# A minibinder against the sheet of a hydrogenase maturation protease

The surface this binder covers is built around two strands of a hydrogenase maturation protease from Thermoproteaceae. It is rich in aliphatic side chains, with charged residues on its flanks and helices and loops around it. The first strand of the 65-residue minibinder lies between the two target strands and pairs with both.

Target sequence: MGDMAVGLRVGELLNNVINDDRIKLIDVSMDALSAVDLINRENPDVVILIGAKRRSRPKGTIEILKPDLNPPSNPLEANDLLRPSLDGRVCITDVPNGIRVLGTTAREIWLVECEPPYDEPYIGLSEEGERCAQRMMHEVLDLIRKYIDT

Starting binder sequence: MIKILVLNISALDYKKFGFKSRKEFIEHLRKEYPELSSLKNGVYESIEYKGYKIMFKDDNIIVEK

The predicted pose of the binder on its target:
Amino acid sequence: MGDMAVGLRVGELLNNVINDDRIKLIDVSMDALSAVDLINRENPDVVILIGAKRRSRPKGTIEILKPDLNPPSNPLEANDLLRPSLDGRVCITDVPNGIRVLGTTAREIWLVECEPPYDEPYIGLSEEGERCAQRMMHEVLDLIRKYIDT
Amino acid sequence: MIKILVLNISALDYKKFGFKSRKEFIEHLRKEYPELSSLKNGVYESIEYKGYKIMFKDDNIIVEK
């Protein structure tokens, strides 16, 4: 099962329950530099990045993280941060790395990650992947409530 | 008024289909399926490619089954 696609499923779930002009949901399969440009054109206060990431955690682990946004110390580090974007890949961590190089107007960036239960070369979610997507949707809603349900 | 942007990131496994990059994969699909060449209005067009459903939206592709 291609549980690396969990972010798309979370987007579908959120789209069914969010009806608020302050919240914009975008599915991203573009390169990280284009994604950073999108963020900066949208000029949000808060960005929530959703997706699968392999980090050797138990399968199906969900984490809410604040990424490192410190600018690179030198040109070699900057080049390393941008290298994934040069071949058109996008991984959830490539966007914060792009932000480290290009900057952003956003005040807060969150990562909502799932350790993919199954990462087979097959598109679609396993049952475990679907359960991850449901839990991730709830975590995203909880994050949103920090900012707009006061 | 606060503005919240939620980005749903999906990795494309273009290497499984034998391509070096996402760009090369997209160019191949557009060549094989000419009907996909002008998908910029928020309407999904979908094709079936090697057992996968491939959808196009706003200059992006989404690969799922």
């Amino acid at each position: 099962m291609g549980d690396m696609a969990v972010g798309l499923r979370v987007g579908e779930l959120l789209n069914n329950v969010i009806n608020d002009d302050r919240i914009k949901l975008i599915d991203v399969s573009m390169d990280a530099l284009s994604a950073v440009d999108l963020i900066n054109r949208e000029n949000p206060d808060v960005v929530i990045l959703i997706g699968a990431k392999r980090r050797s955690r138990p399968k199906g682990t969900i984490e809410i993280l604040k990424p490192d946004l410190n600018p690179p110390s030198n040109p070699l580090e900057a080049n390393d941060l941008l290298r994934p974007s040069l071949d058109g890949r996008v991984c959830i961590t490539d966007v914060p790395n792009g932000i480290r190089v290009l900057g952003t107007t956003a005040r807060e960036i969150w990562l909502v990650e799932c350790e993919p239960p199954y990462d087979e070369p097959y598109i679609g979610l396993s049952e475990e992947g679907e359960r991850c997507a449901q839990r991730m949707m709830h975590e995203v809603l909880d994050l949103i409530r920090k900012y707009i349900d006061t | 008024m606060i503005k919240i942007l939620v980005l749903n990131i999906s990795a494309l496994d273009y290497k499984k289909f034998g391509f070096k990059s996402r760009k090369e994969f997209i160019e191949h699909l557009r060549k094989e399926y000419p009907e996909l060449s002008s998908l910029k209005n928020g309407v999904y067009e979908s094709i079936e490619y090697k057992g996968y459903k491939i959808m196009f939206k706003d200059d992006n592709i989404i690969v799922e089954k």

All structures here are predictions, and every binding outcome is inferred from them rather than measured. Each round makes one or two replacements in the incumbent, the best design so far.

## The flanks of the sheet

Round 1 introduces D13V/M55E and is predicted to improve binding greatly. Neither original residue has a steady partner. Val13, in the binder's first helix, now rests against target Asp27, Val28 and Ser29, while Glu55, in its third strand, forms a salt bridge with target Arg41. The pose also shifts, and binder Lys16 pairs with target Asp27. The two contributions cannot be separated, and both replacements enter the incumbent.

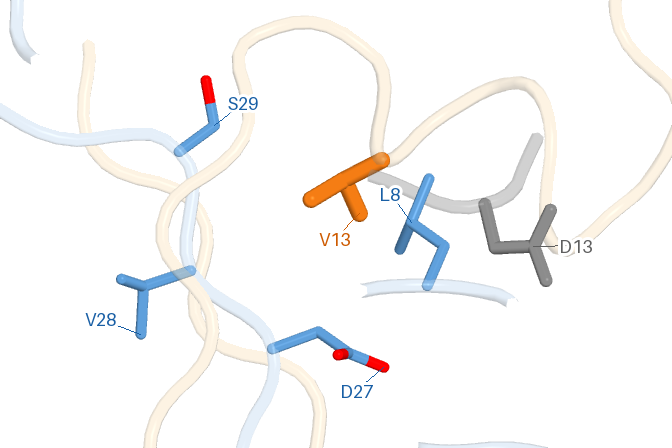
D13V near target Leu8, Asp27, Val28 and Ser29, with the old binder laid onto the new pose, the old side chain gray, the new one orange and target residues blue. Dashes in these pictures mark polar contacts in a single prediction; the text counts only contacts that most of the models share.

## The paired strands

Round 2 tries L7K/N8P, and predicted affinity is far lower. In the incumbent's first strand, Leu7 lies among target Ile26, Val28, Ile39 and Leu49, and Asn8 makes backbone hydrogen bonds with target Ile26 and Val28. The variant cannot be placed reliably. Burying a charge and losing a backbone NH to proline are both plausible causes.

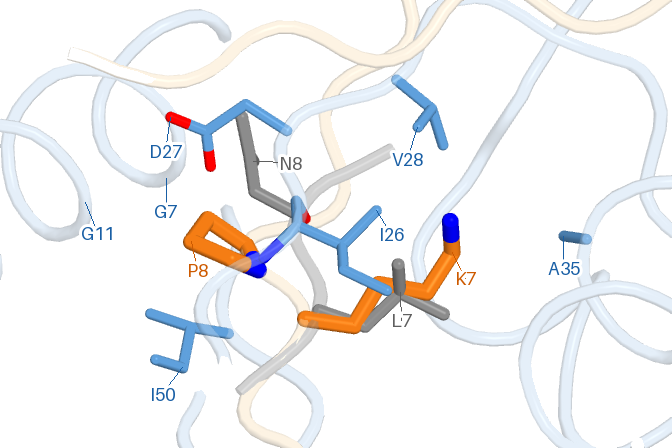
L7K/N8P with target Ile26, Asp27, Val28 and Ile50.

With V6Q in round 3, the modelled interaction gets much weaker. Binder Val6 fits against target Leu25, Ile48 and Ile50, whereas the glutamine variant has no dependable pose. A longer, polar side chain probably finds neither room nor hydrogen-bond partners there.

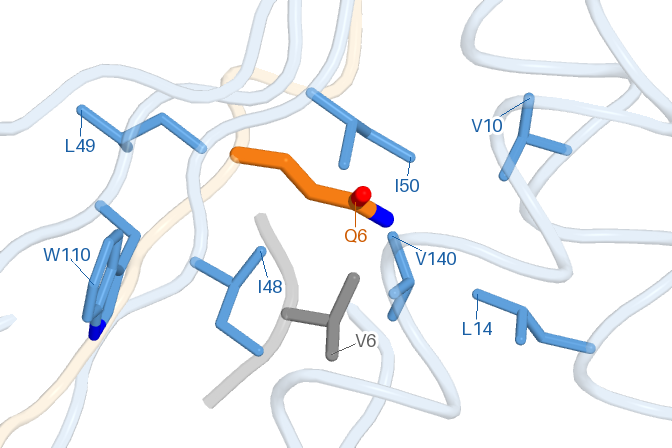
V6Q laid onto the earlier design's pose, near target Ile48, Ile50 and Val140.

Round 4, I9A/E55D, is predicted to impair binding. Binder Ile9 contacts target Val28, Val90 and Val95, which alanine only grazes, and the shorter Asp55 loses the salt bridge to target Arg41. Either loss of reach could be responsible.

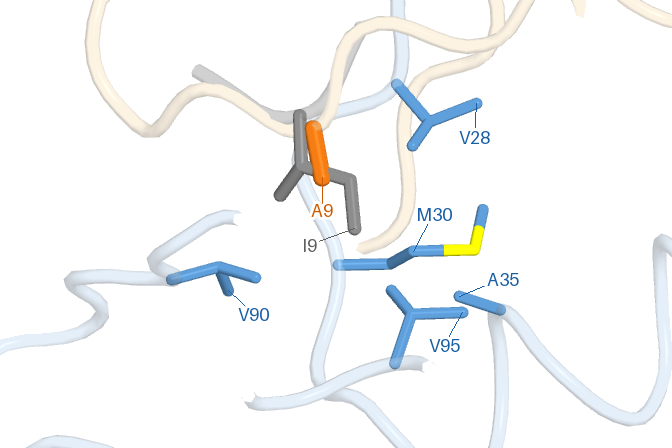
I9A with target Val28, Val90 and Val95.

Round 5 makes V63N, and the variant is expected to be a much weaker binder. Val63, in the binder's fourth strand, pairs through its backbone with target Asp27. Asparagine favors strands less than valine and may unsettle that pairing or the fold, though no trustworthy pose emerges to show it.

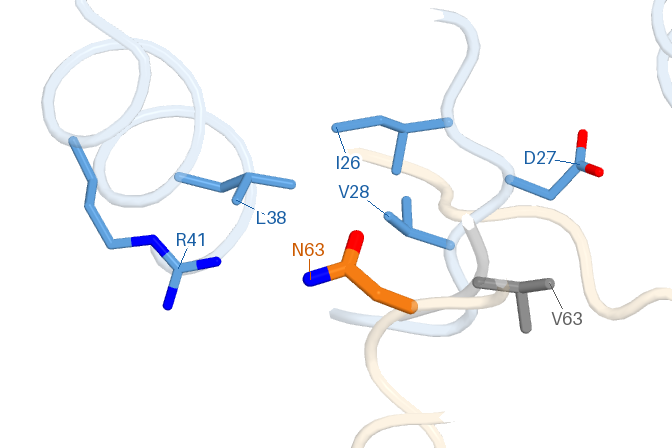
V63N laid onto the earlier design's pose, near target Ile26, Asp27 and Val28.

## Side chains along the first strand

Round 6 brings I2P/I9L, and predicted affinity is higher. Near the binder's N terminus, Pro2 touches target Lys24 and Glu42, where isoleucine meets Asp45 and Tyr147. Binder Leu9 keeps target Val28 and Val90 and exchanges Val95 for Cys91 and Ile92. Both replacements are carried forward, although this round alone cannot divide the credit.

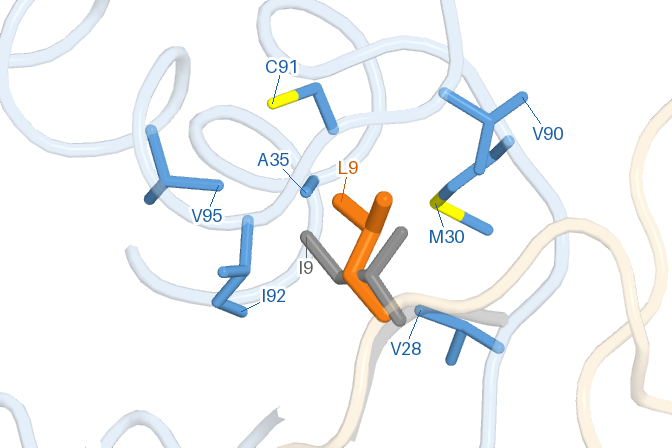
I9L with target Val28, Val90, Cys91 and Ile92.

In round 7, L5F/L12I is predicted to impair binding severely. Binder Phe5 retains the leucine's neighbors, including target Ile26 and Ile39, and adds Leu38 and Val47. In the loop after the strand, binder Ile12 gives up target Met1, Met4 and Ala5 for Leu8. The ring may crowd its site, or the loop may lose a useful anchor.

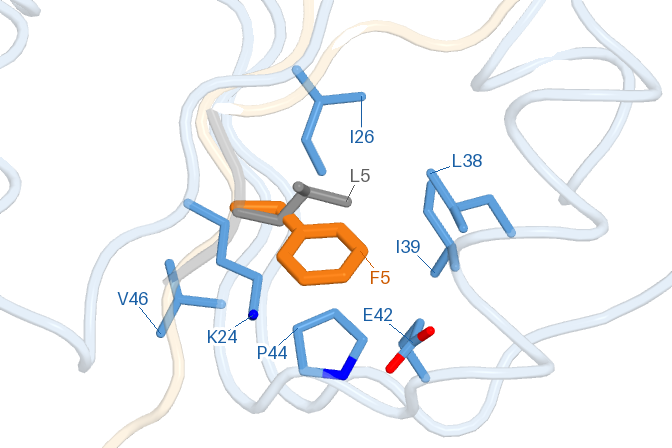
L5F with target Ile26, Leu38, Ile39 and Glu42.

Round 8 tests N8D, and the modelled interaction gets weaker. Binder Asn8 hydrogen-bonds to target Asp27. Aspartate preserves the backbone pairing but loses that bond and brings two negative charges together, which likely explains the cost.

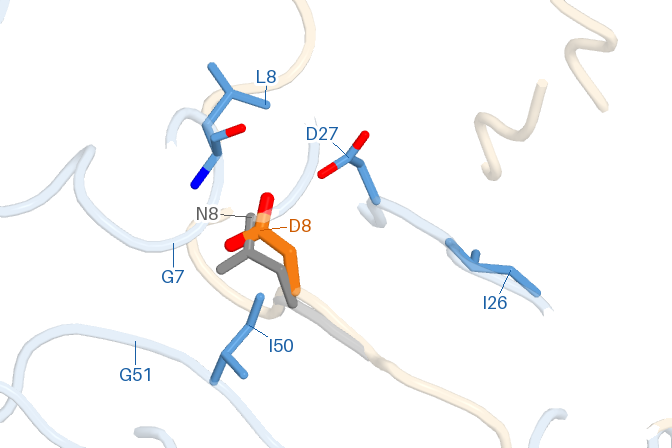
N8D with target Gly7, Leu8, Asp27 and Ile50.

Round 9 applies L9I, and predicted affinity is lower. The binder's restored isoleucine touches target Val95 and lets go of Cys91 and Ile92. Because binder Pro2 stays, this isolates a benefit of leucine, whose branching farther from the backbone seems to suit the pocket in this pose.

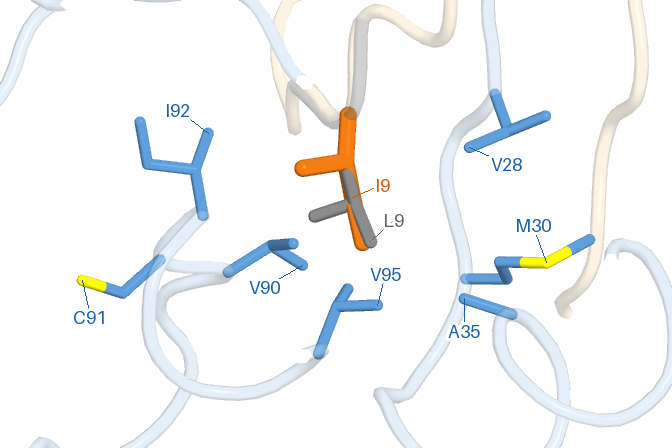
L9I with target Val90, Cys91, Ile92 and Val95.

## The first helix and its approach

The round 10 variant, K16L/E64D, is expected to be a far weaker binder. Binder Leu16 still touches target Leu8 but lies against Asp27 with no charge to pair with it. Binder Asp64 keeps the salt bridge to target Lys24 while losing contact with Ile26. Both losses may matter.

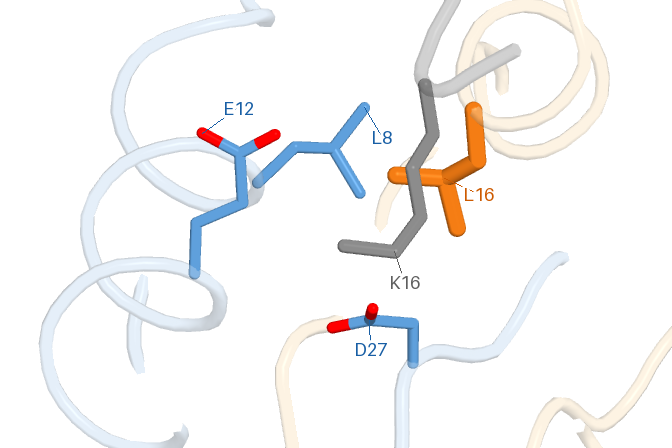
K16L with target Leu8, Glu12 and Asp27.

V13F, in round 11, makes the modelled interaction much weaker. Binder Val13 sits over target Asp27, Val28 and Ser29; phenylalanine keeps only Asp27 of these and reaches Leu8. Binder Ile61 also parts from target Ser29, suggesting that the ring is too bulky to lie close to this strand.

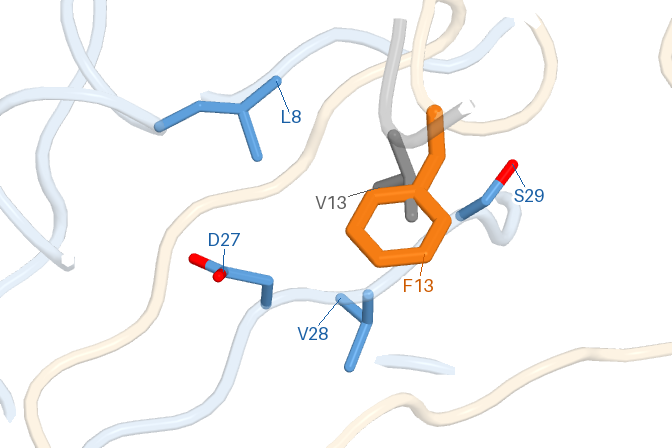
V13F with target Leu8, Asp27, Val28 and Ser29.

Round 12, A11G, is predicted to impair binding. The binder loop loses its methyl contact with target Val90, and a backbone hydrogen bond to target Val28 passes from binder Ser10 to Gly11. Lost packing and added flexibility could each contribute.

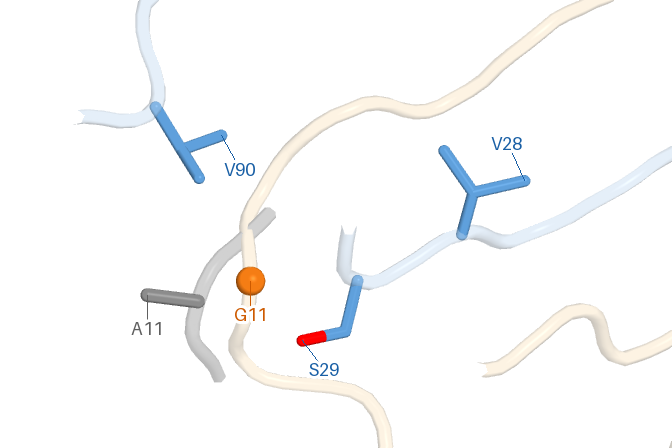
A11G with target Val28, Ser29 and Val90.

## The binder's body and the rim

Round 13 makes F56L, and predicted affinity is higher, so it joins the incumbent. Neither side chain at this third-strand position has a steady target contact. Elsewhere, binder Lys16 switches from target Asp27 to Glu12, and binder Glu55 regains a lapsed salt bridge with target Arg41. The effect is presumably indirect, perhaps through the binder's own packing.

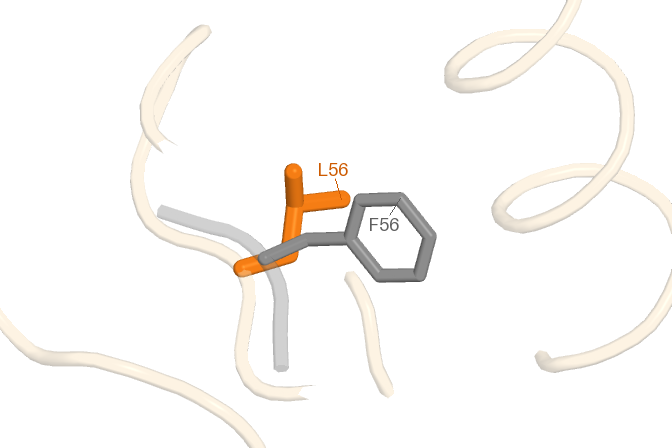
F56L, with no target residue close enough to be drawn.

With Y33F/D58K in round 14, the modelled interaction gets stronger, and both replacements are kept. These binder loop positions make no lasting contact with the target before or after, so the contacts do not explain the gain.

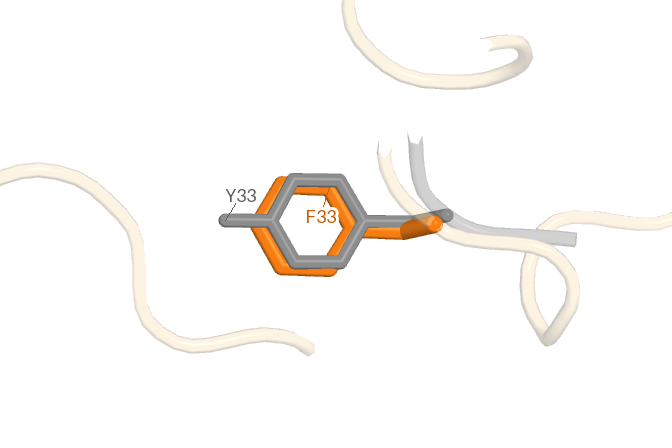
Y33F, with no target residue near enough to be shown.

Round 15 tries K15R, and predicted affinity is essentially unchanged. In the binder's first helix, lysine brushes target Met1 and Tyr122, while arginine brushes Met1, Pro121 and Ile123. Keeping the charge at such a peripheral site appears to matter little, and the incumbent retains Lys15.

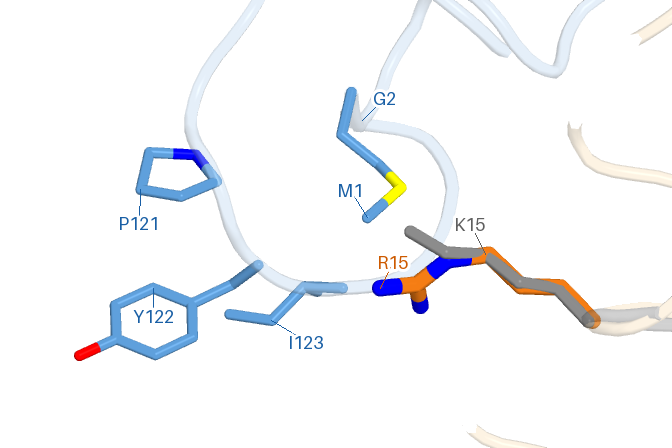
K15R with target Met1, Pro121, Tyr122 and Ile123.

Round 16, K16A/N60S, is predicted to impair binding greatly. Binder Ala16 cannot make the salt bridge to target Glu12. In the fourth strand, binder Ser60 still touches target Met30 but lacks the asparagine's hydrogen bond to Ser34. These polar links disappear together, so neither can take the blame alone.

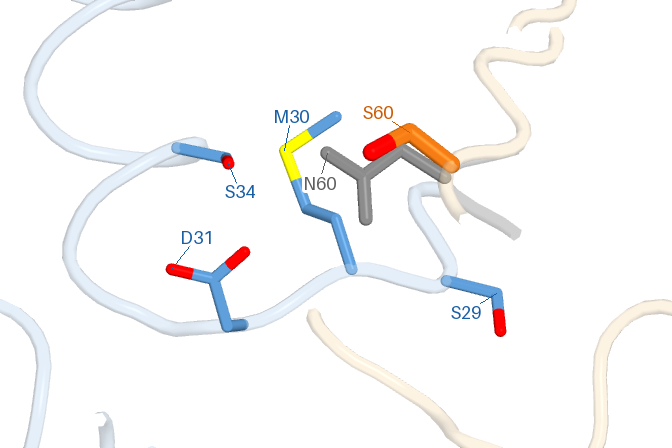
N60S with target Ser29, Met30, Asp31 and Ser34.

## The whole interface

The best design is the incumbent from round 14, carrying I2P/I9L/D13V/Y33F/M55E/F56L/D58K. Its interface is confidently modelled, and it is expected to be a far stronger binder than the starting design.

Final binder sequence: MPKILVLNLSALVYKKFGFKSRKEFIEHLRKEFPELSSLKNGVYESIEYKGYKIELKKDNIIVEK

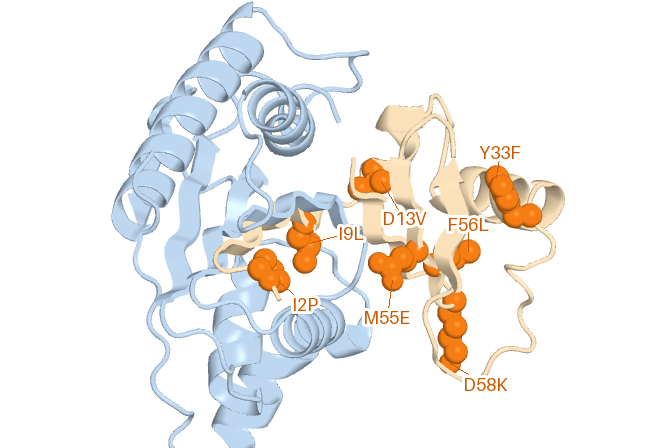
The final complex, with the target pale blue, the binder pale orange and side chains that differ from the start as orange spheres.

The predictions favor a binder strand that pairs with target Arg22 to Val28 on one side and Val46 to Ile50 on the other. Aliphatic side chains at binder positions 4 to 7 carry its packing, neutral Asn8 suits target Asp27, and leucine is preferred over isoleucine at position 9, beside target Val90 to Ile92.

Around that strand, the favored binder has Ala11, Leu12 and a compact Val13 for close packing, with Lys16 near the target's acidic residues. Its fourth strand adds backbone pairing through Ile61 and Val63 and polar links through Asn60 and Glu64. The evidence for positions 5, 7, 12, 16, 60 and 64 comes only from paired replacements, and Leu56 shows that positions outside the interface can also raise predicted affinity.

The predictions argue against polar side chains at binder positions 6 and 63, an acid facing target Asp27, an aromatic ring at 13 and glycine at 11. Less directly, they also discourage charge or proline within the first strand, extra bulk at 5 and removing the positive charge at 16.